# Reading an Interface: A Nanobody Against a Fis-Type Helix-Turn-Helix Protein

The target is a Fis-type helix-turn-helix protein from Zetaproteobacteria, and the sequence shown may be one domain of it. The binder is a nanobody of 113 residues. Structures and binding outcomes alike are a computer model's predictions, not laboratory measurements. Both chains are numbered sequentially from their first residue.

Target: MKRILVIEDQTSIREIVSDLLREFELADTVAEADSIEQARQLLADACWDAIITDMSLSDGNILDLIESMQLQGYAFPPILLMSGFLYGESELRARKTGIRHILSKPFVPSKLIDCVQLMLESGRHAK

Starting nanobody: EVQLVESGGGVVQPGGSLRLSCVASRIKRRLKIMAWYRQTPGNQRDWLATITKRGFKLYADSVKGRFTVSRDNAKNTVYLQMNSLRPEDTALYYCRDELRDYWGQGTLVTVSS

Here is the predicted structure of the unmutated complex.
Amino acid sequence: MKRILVIEDQTSIREIVSDLLREFELADTVAEADSIEQARQLLADACWDAIITDMSLSDGNILDLIESMQLQGYAFPPILLMSGFLYGESELRARKTGIRHILSKPFVPSKLIDCVQLMLESGRHAK
Amino acid sequence: EVQLVESGGGVVQPGGSLRLSCVASRIKRRLKIMAWYRQTPGNQRDWLATITKRGFKLYADSVKGRFTVSRDNAKNTVYLQMNSLRPEDTALYYCRDELRDYWGQGTLVTVSS
């Protein structure tokens, strides 16, 4: 049973990602957050098999949340990071947190599906 | 098995409009996520637009604001409305069933002055 969290403030992008996950049967549960604050609460309240997140949200940068939760001992599942412009320091910062899957926006939907399939395969052994 | 047939291509002047259709036949199941791609000779197929079963849409930057994807689920048809066409939009246009990886044969769009 796969539980995936989608974090994205733009409704159209959030819904297409959720529809991709459901139509390709990659998740049994898809939850959505439209802000960092909502994402924090969902991460605290449940366990997730994968996270798909935008880097910039209306209330901040997701990397700030990820870094702060890692300092508190939280072990993140595999993360797919979506970003419009990911160069230099931002990309390095993302990779230092352990993020291995990054897509430029606008993403090609088939590439998003490929990334998620890889994430779920690598994550099934992590428990 | 699904067979996809594109139509609506043709020759148009720059600034003009065309509407492409993609009709699915031999349907055992309803259409799910569908996309439009285009290809010029010697190049890979470029993704243009995607539409989900529920109707959510995503576009490549090169066509955003000029092209609109839509669907009529009762007719198992997907459309691409192309406005403000440019010579660089000249290509063979394909629809694709993203889940099943089926492609149509393509319909040619030529934009020339």
């Amino acid at each position: 049973m796969k539980r995936i969290l989608v974090i994205e403030d733009q409704t159209s992008i959030r819904e297409i990602v959720s529809d991709l996950l459901r139509e390709f049967e990659l998740a049994d549960t898809v939850a959505e957050a439209d802000s960092i604050e909502q994402a924090r609460q969902l991460l605290a309240d449940a366990c997730w098999d994968a996270i798909i997140t935008d880097m910039s949200l209306s209330d901040g940068n997701i990397l700030d949340l990820i870094e702060s939760m890692q300092l508190q001992g939280y072990a993140f599942p595999p993360i797919l990071l979506m970003s419009g412009f990911l160069y230099g320091e931002s990309e390095l910062r993302a990779r230092k947190t352990g993020i291995r899957h990054i897509l430029s926006k606008p993403f090609v939907p088939s590439k998003l599906i490929d990334c998620v399939q890889l994430m779920l395969e690598s994550g099934r052994h992590a428990k | 098995e699904v067979q996809l047939v594109e139509s609506g291509g043709g020759v148009v002047q720059p600034g003009g409009s065309l509407r492409l259709s993609c009709v699915a036949s031999r349907i055992k199941r309803r259409l799910k996520i569908m996309a439009w791609y285009r290809q010029t000779p010697g190049n890979q197929r470029d993704w243009l637009a995607t539409i989900t079963k529920r109707g959510f849409k995503l576009y490549a930057d090169s066509v955003k604001g000029r092209f609109t994807v839509s669907r009529d689920n009762a007719k198992n048809t997907v459309y691409l409305q192309m406005n403000s066409l440019r010579p660089e939009d000249t290509a063979l246009y394909y629809c694709r069933d993203e889940l099943r990886d089926y492609w149509g044969q393509g319909t040619l769009v030529t934009v020339s002055s």

The starting design sits on a patch of the target that mixes greasy and acidic residues. In CDR1, the binder's Ile33 rests on the target's Leu20 and Phe24, and its backbone hydrogen-bonds to Glu23. CDR2 does most of the work. Thr52 hydrogen-bonds to Asp19, Arg54 forms salt bridges with Glu15 and Asp19, the backbone of Lys53 hydrogen-bonds to Glu23, and Phe56 covers Glu15 and Ile16. Leu58 nestles against Ile16, Phe107 and Pro109, while Thr50 touches Pro109. From the framework, Trp47 meets Val108 and Pro109, and Asp61 meets Pro106. CDR3 adds Leu99, against Phe24.

Each variant below changes the working design, meaning the best one so far.

## 1. Lys32 and Arg54

What happens with glutamate in place of Lys32 in CDR1 and glutamine in place of Arg54 in CDR2? Predicted binding is greatly reduced, and the working design stays as it is. Lys32 only grazes the target's Glu23, but Arg54 pairs with both Glu15 and Asp19. In the variant, the model cannot place either new residue reliably. A likely reason is charge: the pair of changes removes two positive side chains and adds a negative one beside an acidic surface.

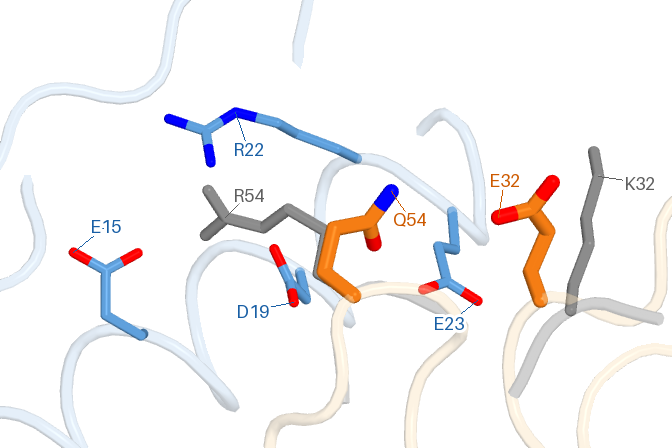
Glutamate in place of Lys32 and glutamine in place of Arg54, laid onto the earlier design's pose, with old side chains gray, new ones orange, and the target's Glu15, Asp19, Arg22 and Glu23 blue. Each close-up shows one of several predicted models, with close polar atoms joined by dashes; the text counts only contacts that most of the models share.

## 2. Arg54 and Leu99

Can asparagine in place of Arg54 work together with valine in place of Leu99 in CDR3? Predicted binding is reduced, so neither change is kept. Asn54 still touches the target's Asp19 and hydrogen-bonds to it, but the salt bridges to Glu15 and Asp19 are gone. Val99 keeps its predecessor's contact with Phe24, and the binder's Ile33 gains one with Glu23. The lost charge pairing may explain the drop, though the two changes are not separated here.

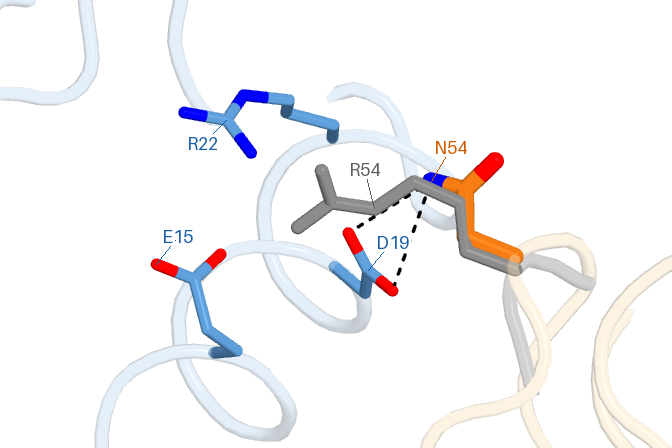
Asparagine in place of Arg54, near the target's Glu15, Asp19 and Arg22.

## 3. Thr50 and Thr52

Do larger aromatic rings suit the start of CDR2, with tyrosine in place of Thr50 and phenylalanine in place of Thr52? Predicted binding is greatly reduced, and both threonines remain. In the working design, Thr50 rests on the target's Pro109, while Thr52 touches Ile16 and Asp19 and hydrogen-bonds to Asp19. The variant has no reliably placed interface. Phenylalanine cannot make that hydrogen bond through its side chain, and both rings are much bulkier than threonine, so polarity and size may each contribute.

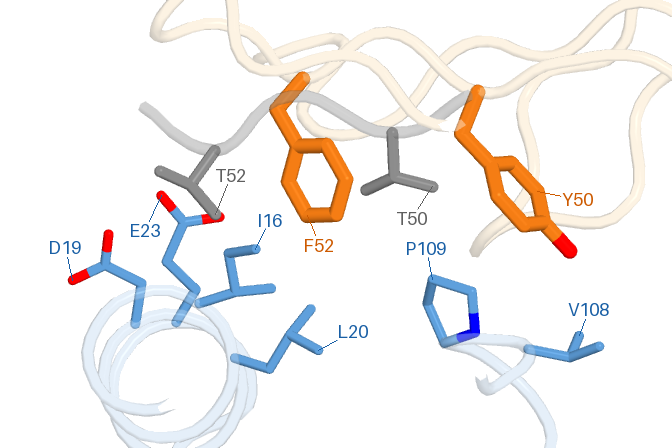
Tyrosine in place of Thr50 and phenylalanine in place of Thr52, with the target's Ile16, Asp19, Leu20, Glu23, Val108 and Pro109.

## 4. Leu58 and Leu99

What if phenylalanine stands in place of Leu58 in CDR2 and asparagine in place of Leu99 in CDR3? Predicted binding is greatly reduced, and the working design is unchanged. Leu58 fills a greasy spot formed by the target's Ile16, Phe107 and Pro109, and Leu99 covers Phe24. With both altered, the model loses confidence in how the chains meet. Asparagine is a poor match for a greasy neighbor such as Phe24, which may be part of the trouble; the larger ring at 58 may be another.

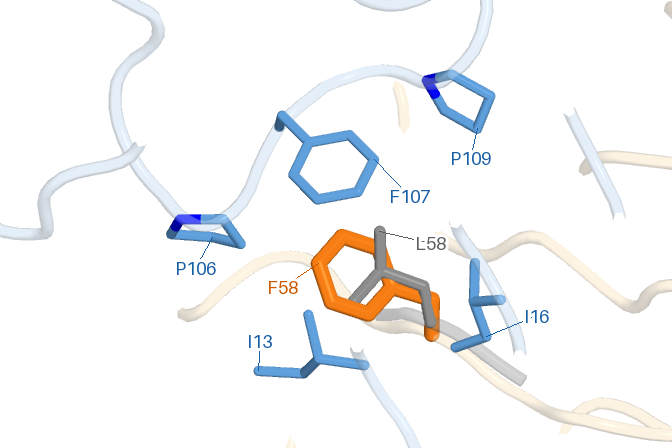
Phenylalanine in place of Leu58, beside the target's Ile13, Ile16, Pro106, Phe107 and Pro109.

## 5. Arg54 and Lys57

How does the design respond to glutamine in place of Arg54 and phenylalanine in place of Lys57, both in CDR2? Predicted binding is greatly reduced, and neither change is carried forward. Lys57 merely brushes the target's Ile16, whereas Arg54 holds Glu15 and Asp19 through its charge. Neither replacement settles into a dependable position. Glutamine is polar but uncharged, so it cannot replace those salt bridges, a plausible but unisolated cause.

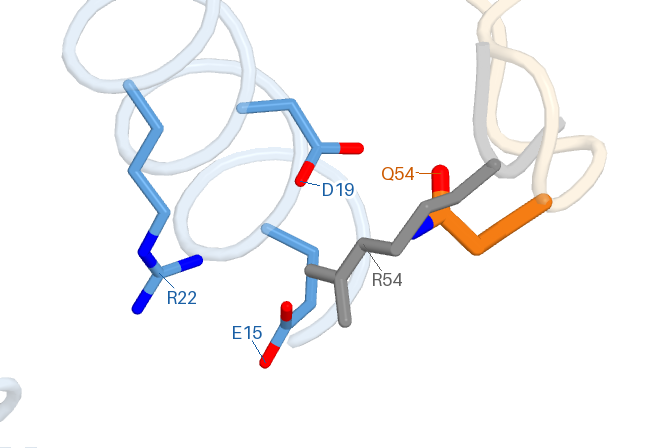
Glutamine in place of Arg54, near the target's Glu15, Asp19 and Arg22.

## 6. Lys53 and Leu58

Is there room for threonine in place of Lys53 and isoleucine in place of Leu58, again in CDR2? Predicted binding is improved, and both changes enter the working design. Thr53 keeps the backbone hydrogen bond to the target's Glu23 and adds one from its side chain. Ile58 holds on to Ile16, Phe107 and Pro109 and also reaches Pro106. Thr52 gives up its contact with Ile16. The gain may reflect the extra polar contact at 53, the extra greasy contact at 58, or both.

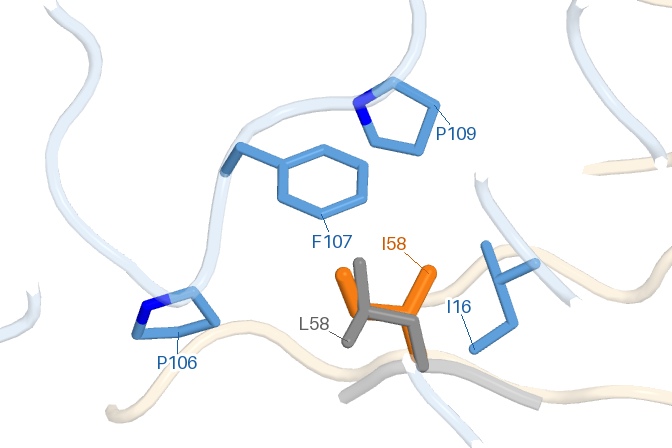
Isoleucine in place of Leu58, with the target's Ile16, Pro106, Phe107 and Pro109.

## 7. Phe56 and Leu99

What do asparagine in place of Phe56 and valine in place of Leu99 do together? Predicted binding is improved, and the working design takes on both. Phe56 lies over the target's Glu15 and Ile16; Asn56 keeps Ile16 and gains a hydrogen bond to Asp19. Val99 still rests on Phe24. Arg54 loses its salt bridge with Glu15 but keeps the one with Asp19. A polar side chain suits acidic Asp19, which may help, though the credit cannot be divided.

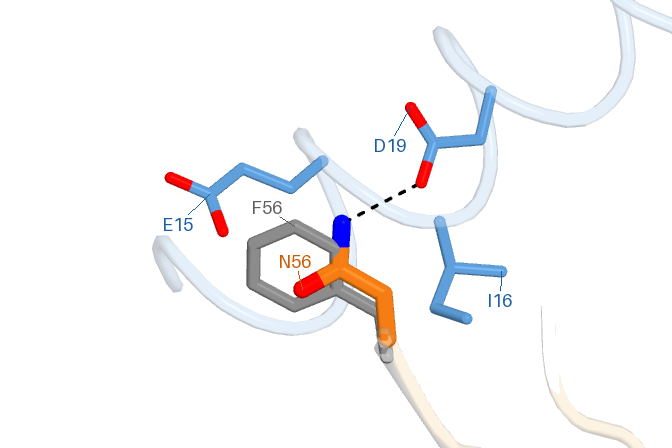
Asparagine in place of Phe56, near the target's Glu15, Ile16 and Asp19.

## 8. Ile58 and Tyr59

Does it matter if leucine returns in place of Ile58, with phenylalanine in place of Tyr59 next to it? Predicted binding is essentially unchanged, and the working design keeps its own residues. Leu58 touches the target's Ile16, Phe107 and Pro109, much as Ile58 touches Ile16 and Phe107. Tyr59 only skims Pro106, and Phe59 has no lasting contact. Leucine and isoleucine are equal in size and similarly greasy, which fits the flat result.

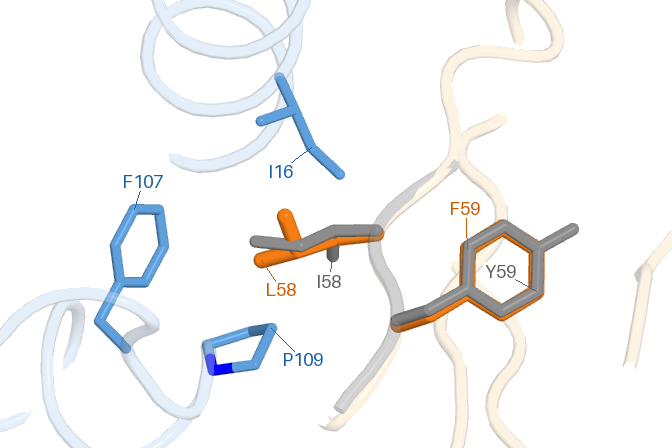
Leucine in place of Ile58 and phenylalanine in place of Tyr59, with the target's Ile16, Phe107 and Pro109.

## 9. Lys32 and Thr52

Could tyrosine in place of Lys32 and arginine in place of Thr52 make more of the acidic surface? Predicted binding is greatly reduced, and the variant is set aside. Lys32 has only a slight contact with the target's Glu23, while Thr52 sits against Asp19 and hydrogen-bonds to it. Neither new residue has a trustworthy position. Arginine has the right charge for Asp19 but is far larger than threonine, so size may be the problem.

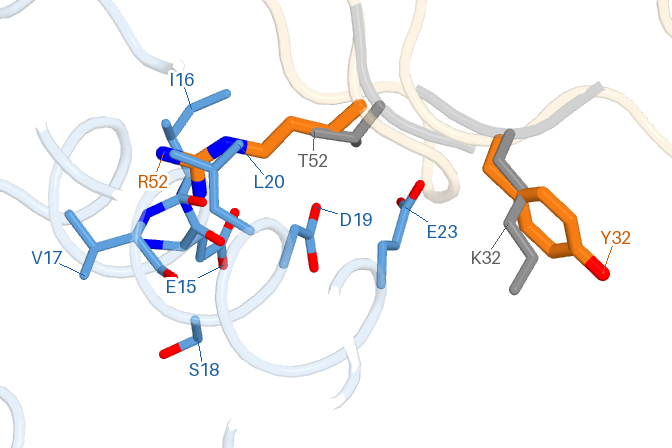
Tyrosine in place of Lys32 and arginine in place of Thr52, laid onto the earlier design's pose, with the target's Glu15, Ile16, Val17, Ser18, Asp19, Leu20 and Glu23.

## 10. Thr50 and Tyr59

How much do serine in place of Thr50 and methionine in place of Tyr59 alter? Predicted binding stays about the same, so the working design is retained. Ser50 has a weaker touch on the target's Pro109 than Thr50, and Met59 has no steady partner. Elsewhere, the binder's Lys32 picks up a salt bridge with Glu25. That new charge pair may offset the lighter contact at 50.

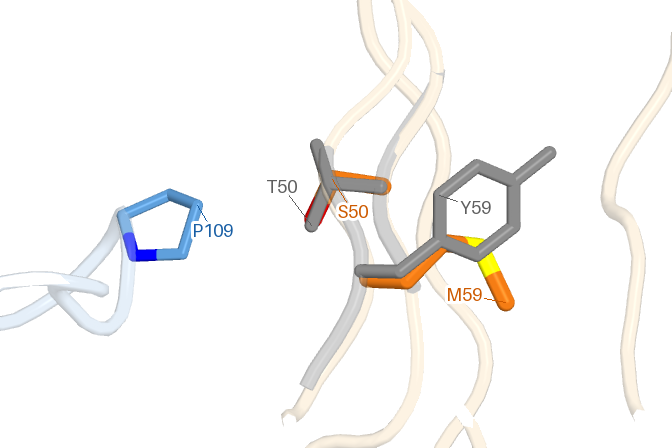
Serine in place of Thr50 and methionine in place of Tyr59, near the target's Pro109.

## 11. Thr50 and Thr52

What follows from histidine in place of Thr50 and serine in place of Thr52? Predicted binding is greatly reduced, and both threonines stay. Yet His50 still rests on the target's Pro109, and Ser52 keeps its touch on Asp19 and the hydrogen bond. Lys32 even gains a salt bridge with Glu25. The losses lie nearby: Ile33 leaves Phe24, and Asn56 leaves Ile16. These missing greasy contacts may contribute, but they hardly account for so large a drop.

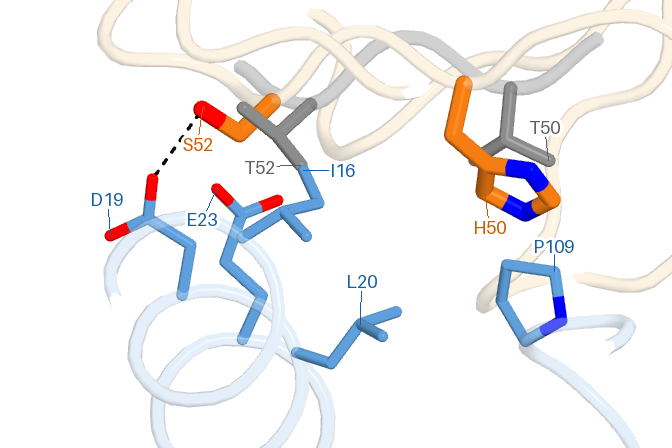
Histidine in place of Thr50 and serine in place of Thr52, with the target's Ile16, Asp19, Leu20, Glu23 and Pro109.

## 12. Arg54 and Arg96

Does the working design need both arginines, or will asparagine in place of Arg54 and lysine in place of Arg96 in CDR3 do? Predicted binding is about the same, and the arginines are kept. Asn54 exchanges the salt bridge with the target's Asp19 for a hydrogen bond and close contact. Arg96 only brushes Ser110, and Lys96 finds no steady contact. Asparagine's polarity may be enough here, where Arg54 no longer pairs with Glu15.

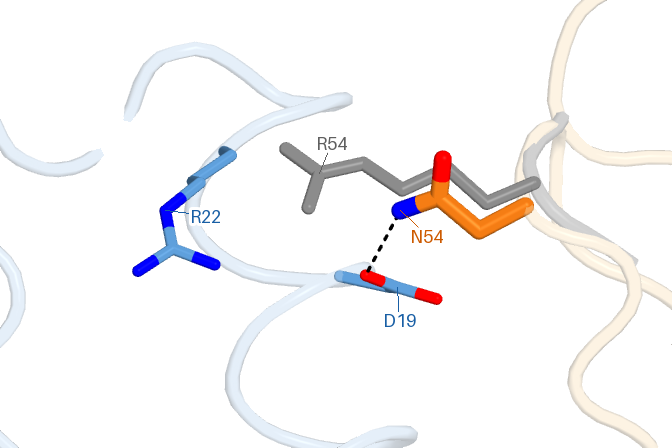
Asparagine in place of Arg54, near the target's Asp19 and Arg22.

## 13. Lys32 and Ile58

What if glycine takes the place of Lys32 and leucine the place of Ile58? Predicted binding is unchanged to any meaningful degree, and neither change is adopted. Gly32 grazes the target's Glu23 just as Lys32 does. Leu58 touches Phe107 and Pro109, where Ile58 touches Ile16 and Phe107. One greasy contact replaces another, consistent with the similar result.

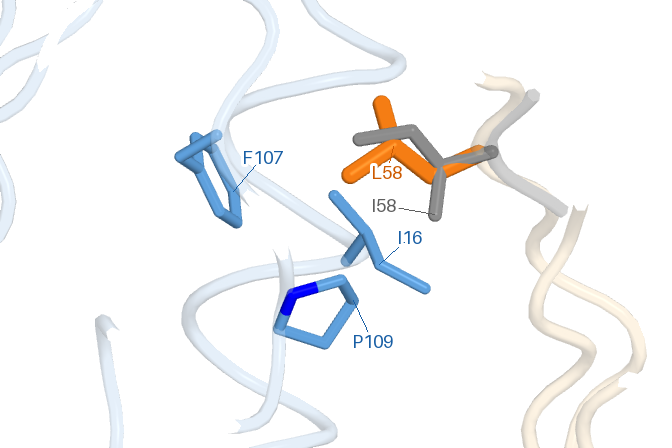
Leucine in place of Ile58, with the target's Ile16, Phe107 and Pro109.

## 14. Thr50 and Tyr59

Will isoleucine in place of Thr50 and aspartate in place of Tyr59 be accepted in CDR2? Predicted binding is reduced, and the working design stands. Ile50 remains against the target's Pro109, while Asp59 lacks the faint contact Tyr59 has with Pro106. The listed contacts do not explain the decline, and nothing shows which change is responsible.

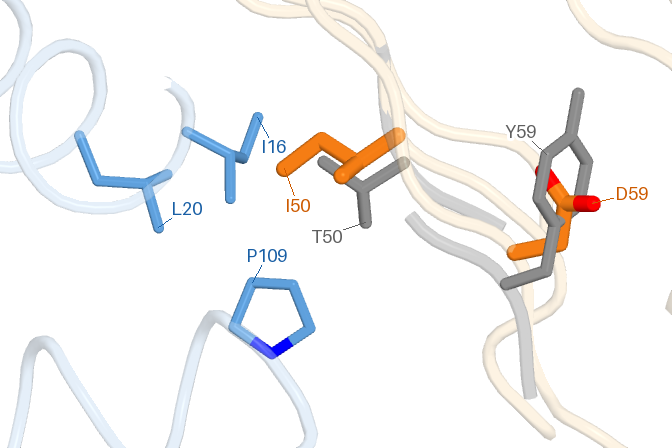
Isoleucine in place of Thr50 and aspartate in place of Tyr59, with the target's Ile16, Leu20 and Pro109.

## 15. Ile33 and Arg54

How do aspartate in place of Ile33 and tyrosine in place of Arg54 fare? Predicted binding is greatly reduced, and both original residues remain. Ile33 lies against the target's Leu20, Glu23 and Phe24, and Arg54 pairs with Asp19. The model has no firm placement for their replacements. Aspartate brings a negative charge to greasy neighbors and acidic Glu23, a likely mismatch, while tyrosine lacks arginine's charge.

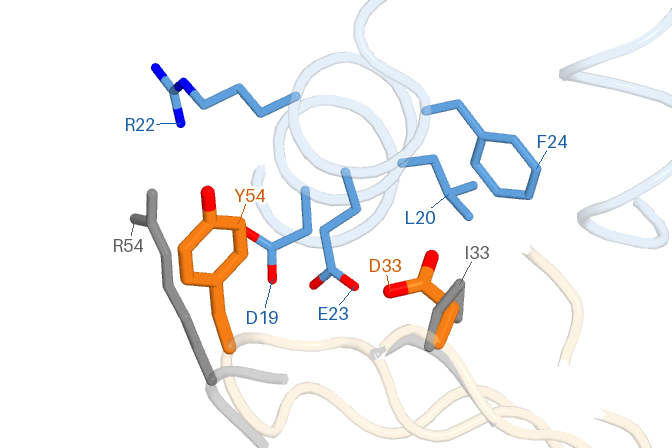
Aspartate in place of Ile33 and tyrosine in place of Arg54, laid onto the earlier design's pose, with the target's Asp19, Leu20, Arg22, Glu23 and Phe24.

## 16. Thr52 and Arg54

Can tyrosine in place of Thr52 be paired with lysine in place of Arg54? Predicted binding is greatly reduced, and the variant goes no further. Thr52 and Arg54 both engage the target's Asp19, one by hydrogen bond and one by salt bridge. Here, neither position is modelled with confidence. Lysine preserves the positive charge, so the bulk of tyrosine at 52 is a reasonable suspect, though not a proven one.

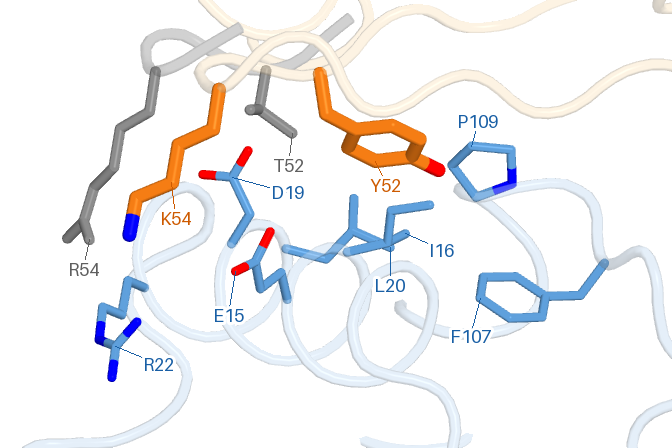
Tyrosine in place of Thr52 and lysine in place of Arg54, with the target's Glu15, Ile16, Asp19, Leu20, Arg22, Phe107 and Pro109.

## 17. Arg96 and Val99

Would a broad ring help CDR3, with tryptophan in place of Val99 and serine in place of Arg96? Predicted binding is greatly reduced, and Arg96 and Val99 stay. Trp99 touches the target's Glu23, Phe24 and Glu25, where Val99 touches only Phe24. Ser96 loses a faint contact with Ser110. More contacts do not bring a better prediction here; tryptophan's size may cost more than its reach gains.

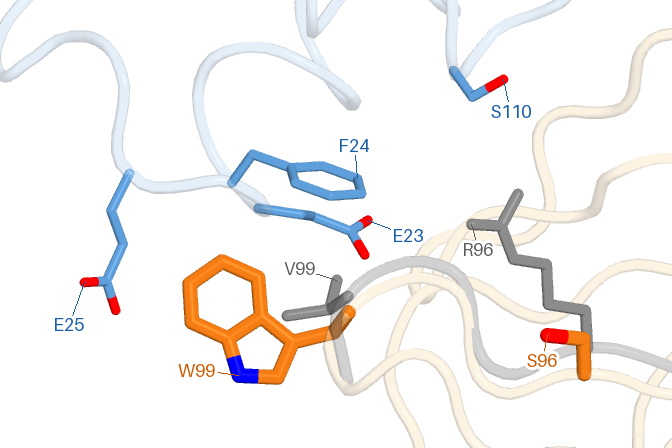
Tryptophan in place of Val99 and serine in place of Arg96, with the target's Glu23, Phe24, Glu25 and Ser110.

## 18. Asn56 and Ile58

What do proline in place of Asn56 and serine in place of Ile58 change? Predicted binding is greatly reduced, and neither is carried forward. Pro56 touches the target's Glu15 and Ile16 but loses the hydrogen bond to Asp19. Ser58 keeps only a trace of contact with Ile16 and none with Phe107. Backbone hydrogen bonds from Ile33 and Thr53 to Glu23 also vanish, despite a new salt bridge between Lys32 and Glu23. Small, polar serine is probably a poor filler for the greasy spot at 58.

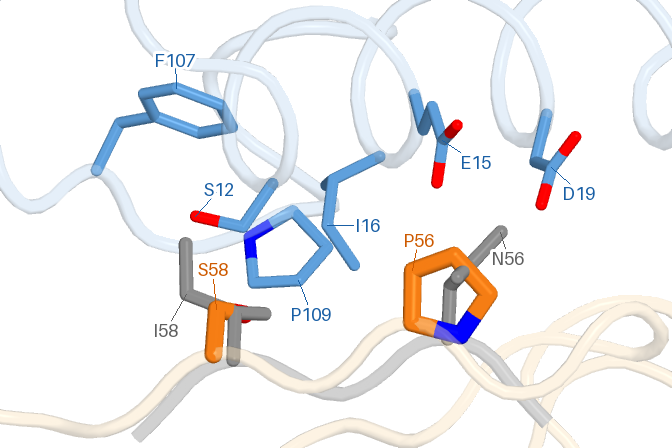
Proline in place of Asn56 and serine in place of Ile58, with the target's Ser12, Glu15, Ile16, Asp19, Phe107 and Pro109.

## 19. Ile33 and Asp101

What is the effect of valine in place of Ile33 and asparagine in place of Asp101 in CDR3? Predicted binding is improved, and both changes join the working design. Val33 preserves every contact of Ile33: the target's Leu20, Glu23 and Phe24, plus the backbone hydrogen bond to Glu23. Neither Asp101 nor Asn101 has a steady target contact. Ile58 gains a touch on Pro109, but that alone hardly explains the gain, and the two changes remain unseparated.

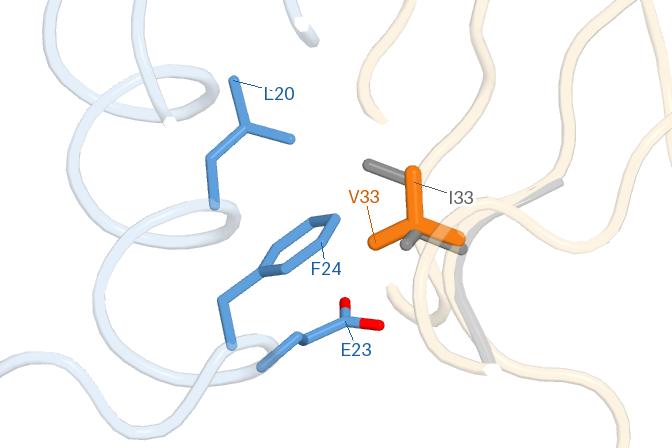
Valine in place of Ile33, with the target's Leu20, Glu23 and Phe24.

## The final design

This last variant is the overall best, and its predicted binding is far better than that of the starting design. It differs by valine at 33, threonine at 53, asparagine at 56, isoleucine at 58, valine at 99 and asparagine at 101.

Final nanobody: EVQLVESGGGVVQPGGSLRLSCVASRIKRRLKVMAWYRQTPGNQRDWLATITTRGNKIYADSVKGRFTVSRDNAKNTVYLQMNSLRPEDTALYYCRDEVRNYWGQGTLVTVSS

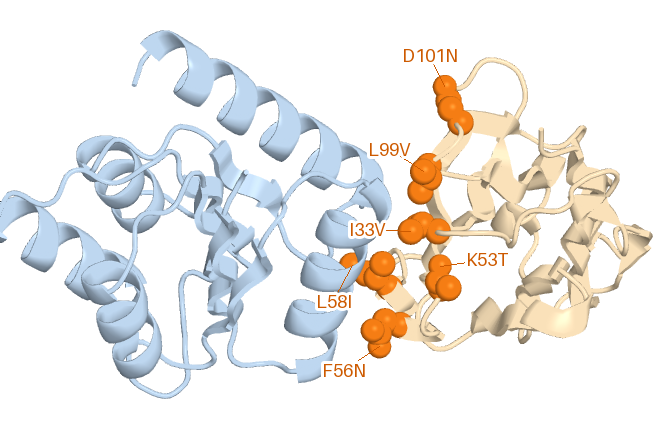
The whole final complex, with the target pale blue, the binder pale orange, and the side chains that differ from the start shown as orange spheres.

## What this target wants from a binder

The predictions favor compact, greasy side chains where the target is greasy. At binder position 33, isoleucine and valine both serve against Leu20 and Phe24; aspartate appears only in a failing pair. At 58, isoleucine or leucine suits the surface around Ile16, Phe107 and Pro109, while phenylalanine and serine each accompany a large loss. At 99, leucine or valine fits against Phe24, and asparagine and tryptophan both occur in much weaker variants.

Near the acidic residues, small polar groups do well. Threonine at 53 and asparagine at 56 arrive with improvements and hydrogen-bond to Glu23 and Asp19, respectively. Threonine at 52 looks worth protecting: phenylalanine, arginine, tyrosine and serine all come with large losses, though always beside a second change. Arginine at 54 is a sensible default for pairing with Asp19. Asparagine there accompanies a loss in the starting design but no change later, so its value depends on context.

At 50, threonine is the safe choice against Pro109. Serine is tolerated in one pair, whereas tyrosine, histidine and isoleucine appear in weaker ones. Trp47 and Asp61 also touch the target but are never varied, so their importance remains untested. Positions 32, 59 and 96 make only faint contacts in the working design, and some changes there are harmless.

The main things to avoid are bulk at 52 and 99, polar side chains in the greasy spots, and negative charge facing the acidic patch. Because every variant carries two changes, these are leanings rather than rules.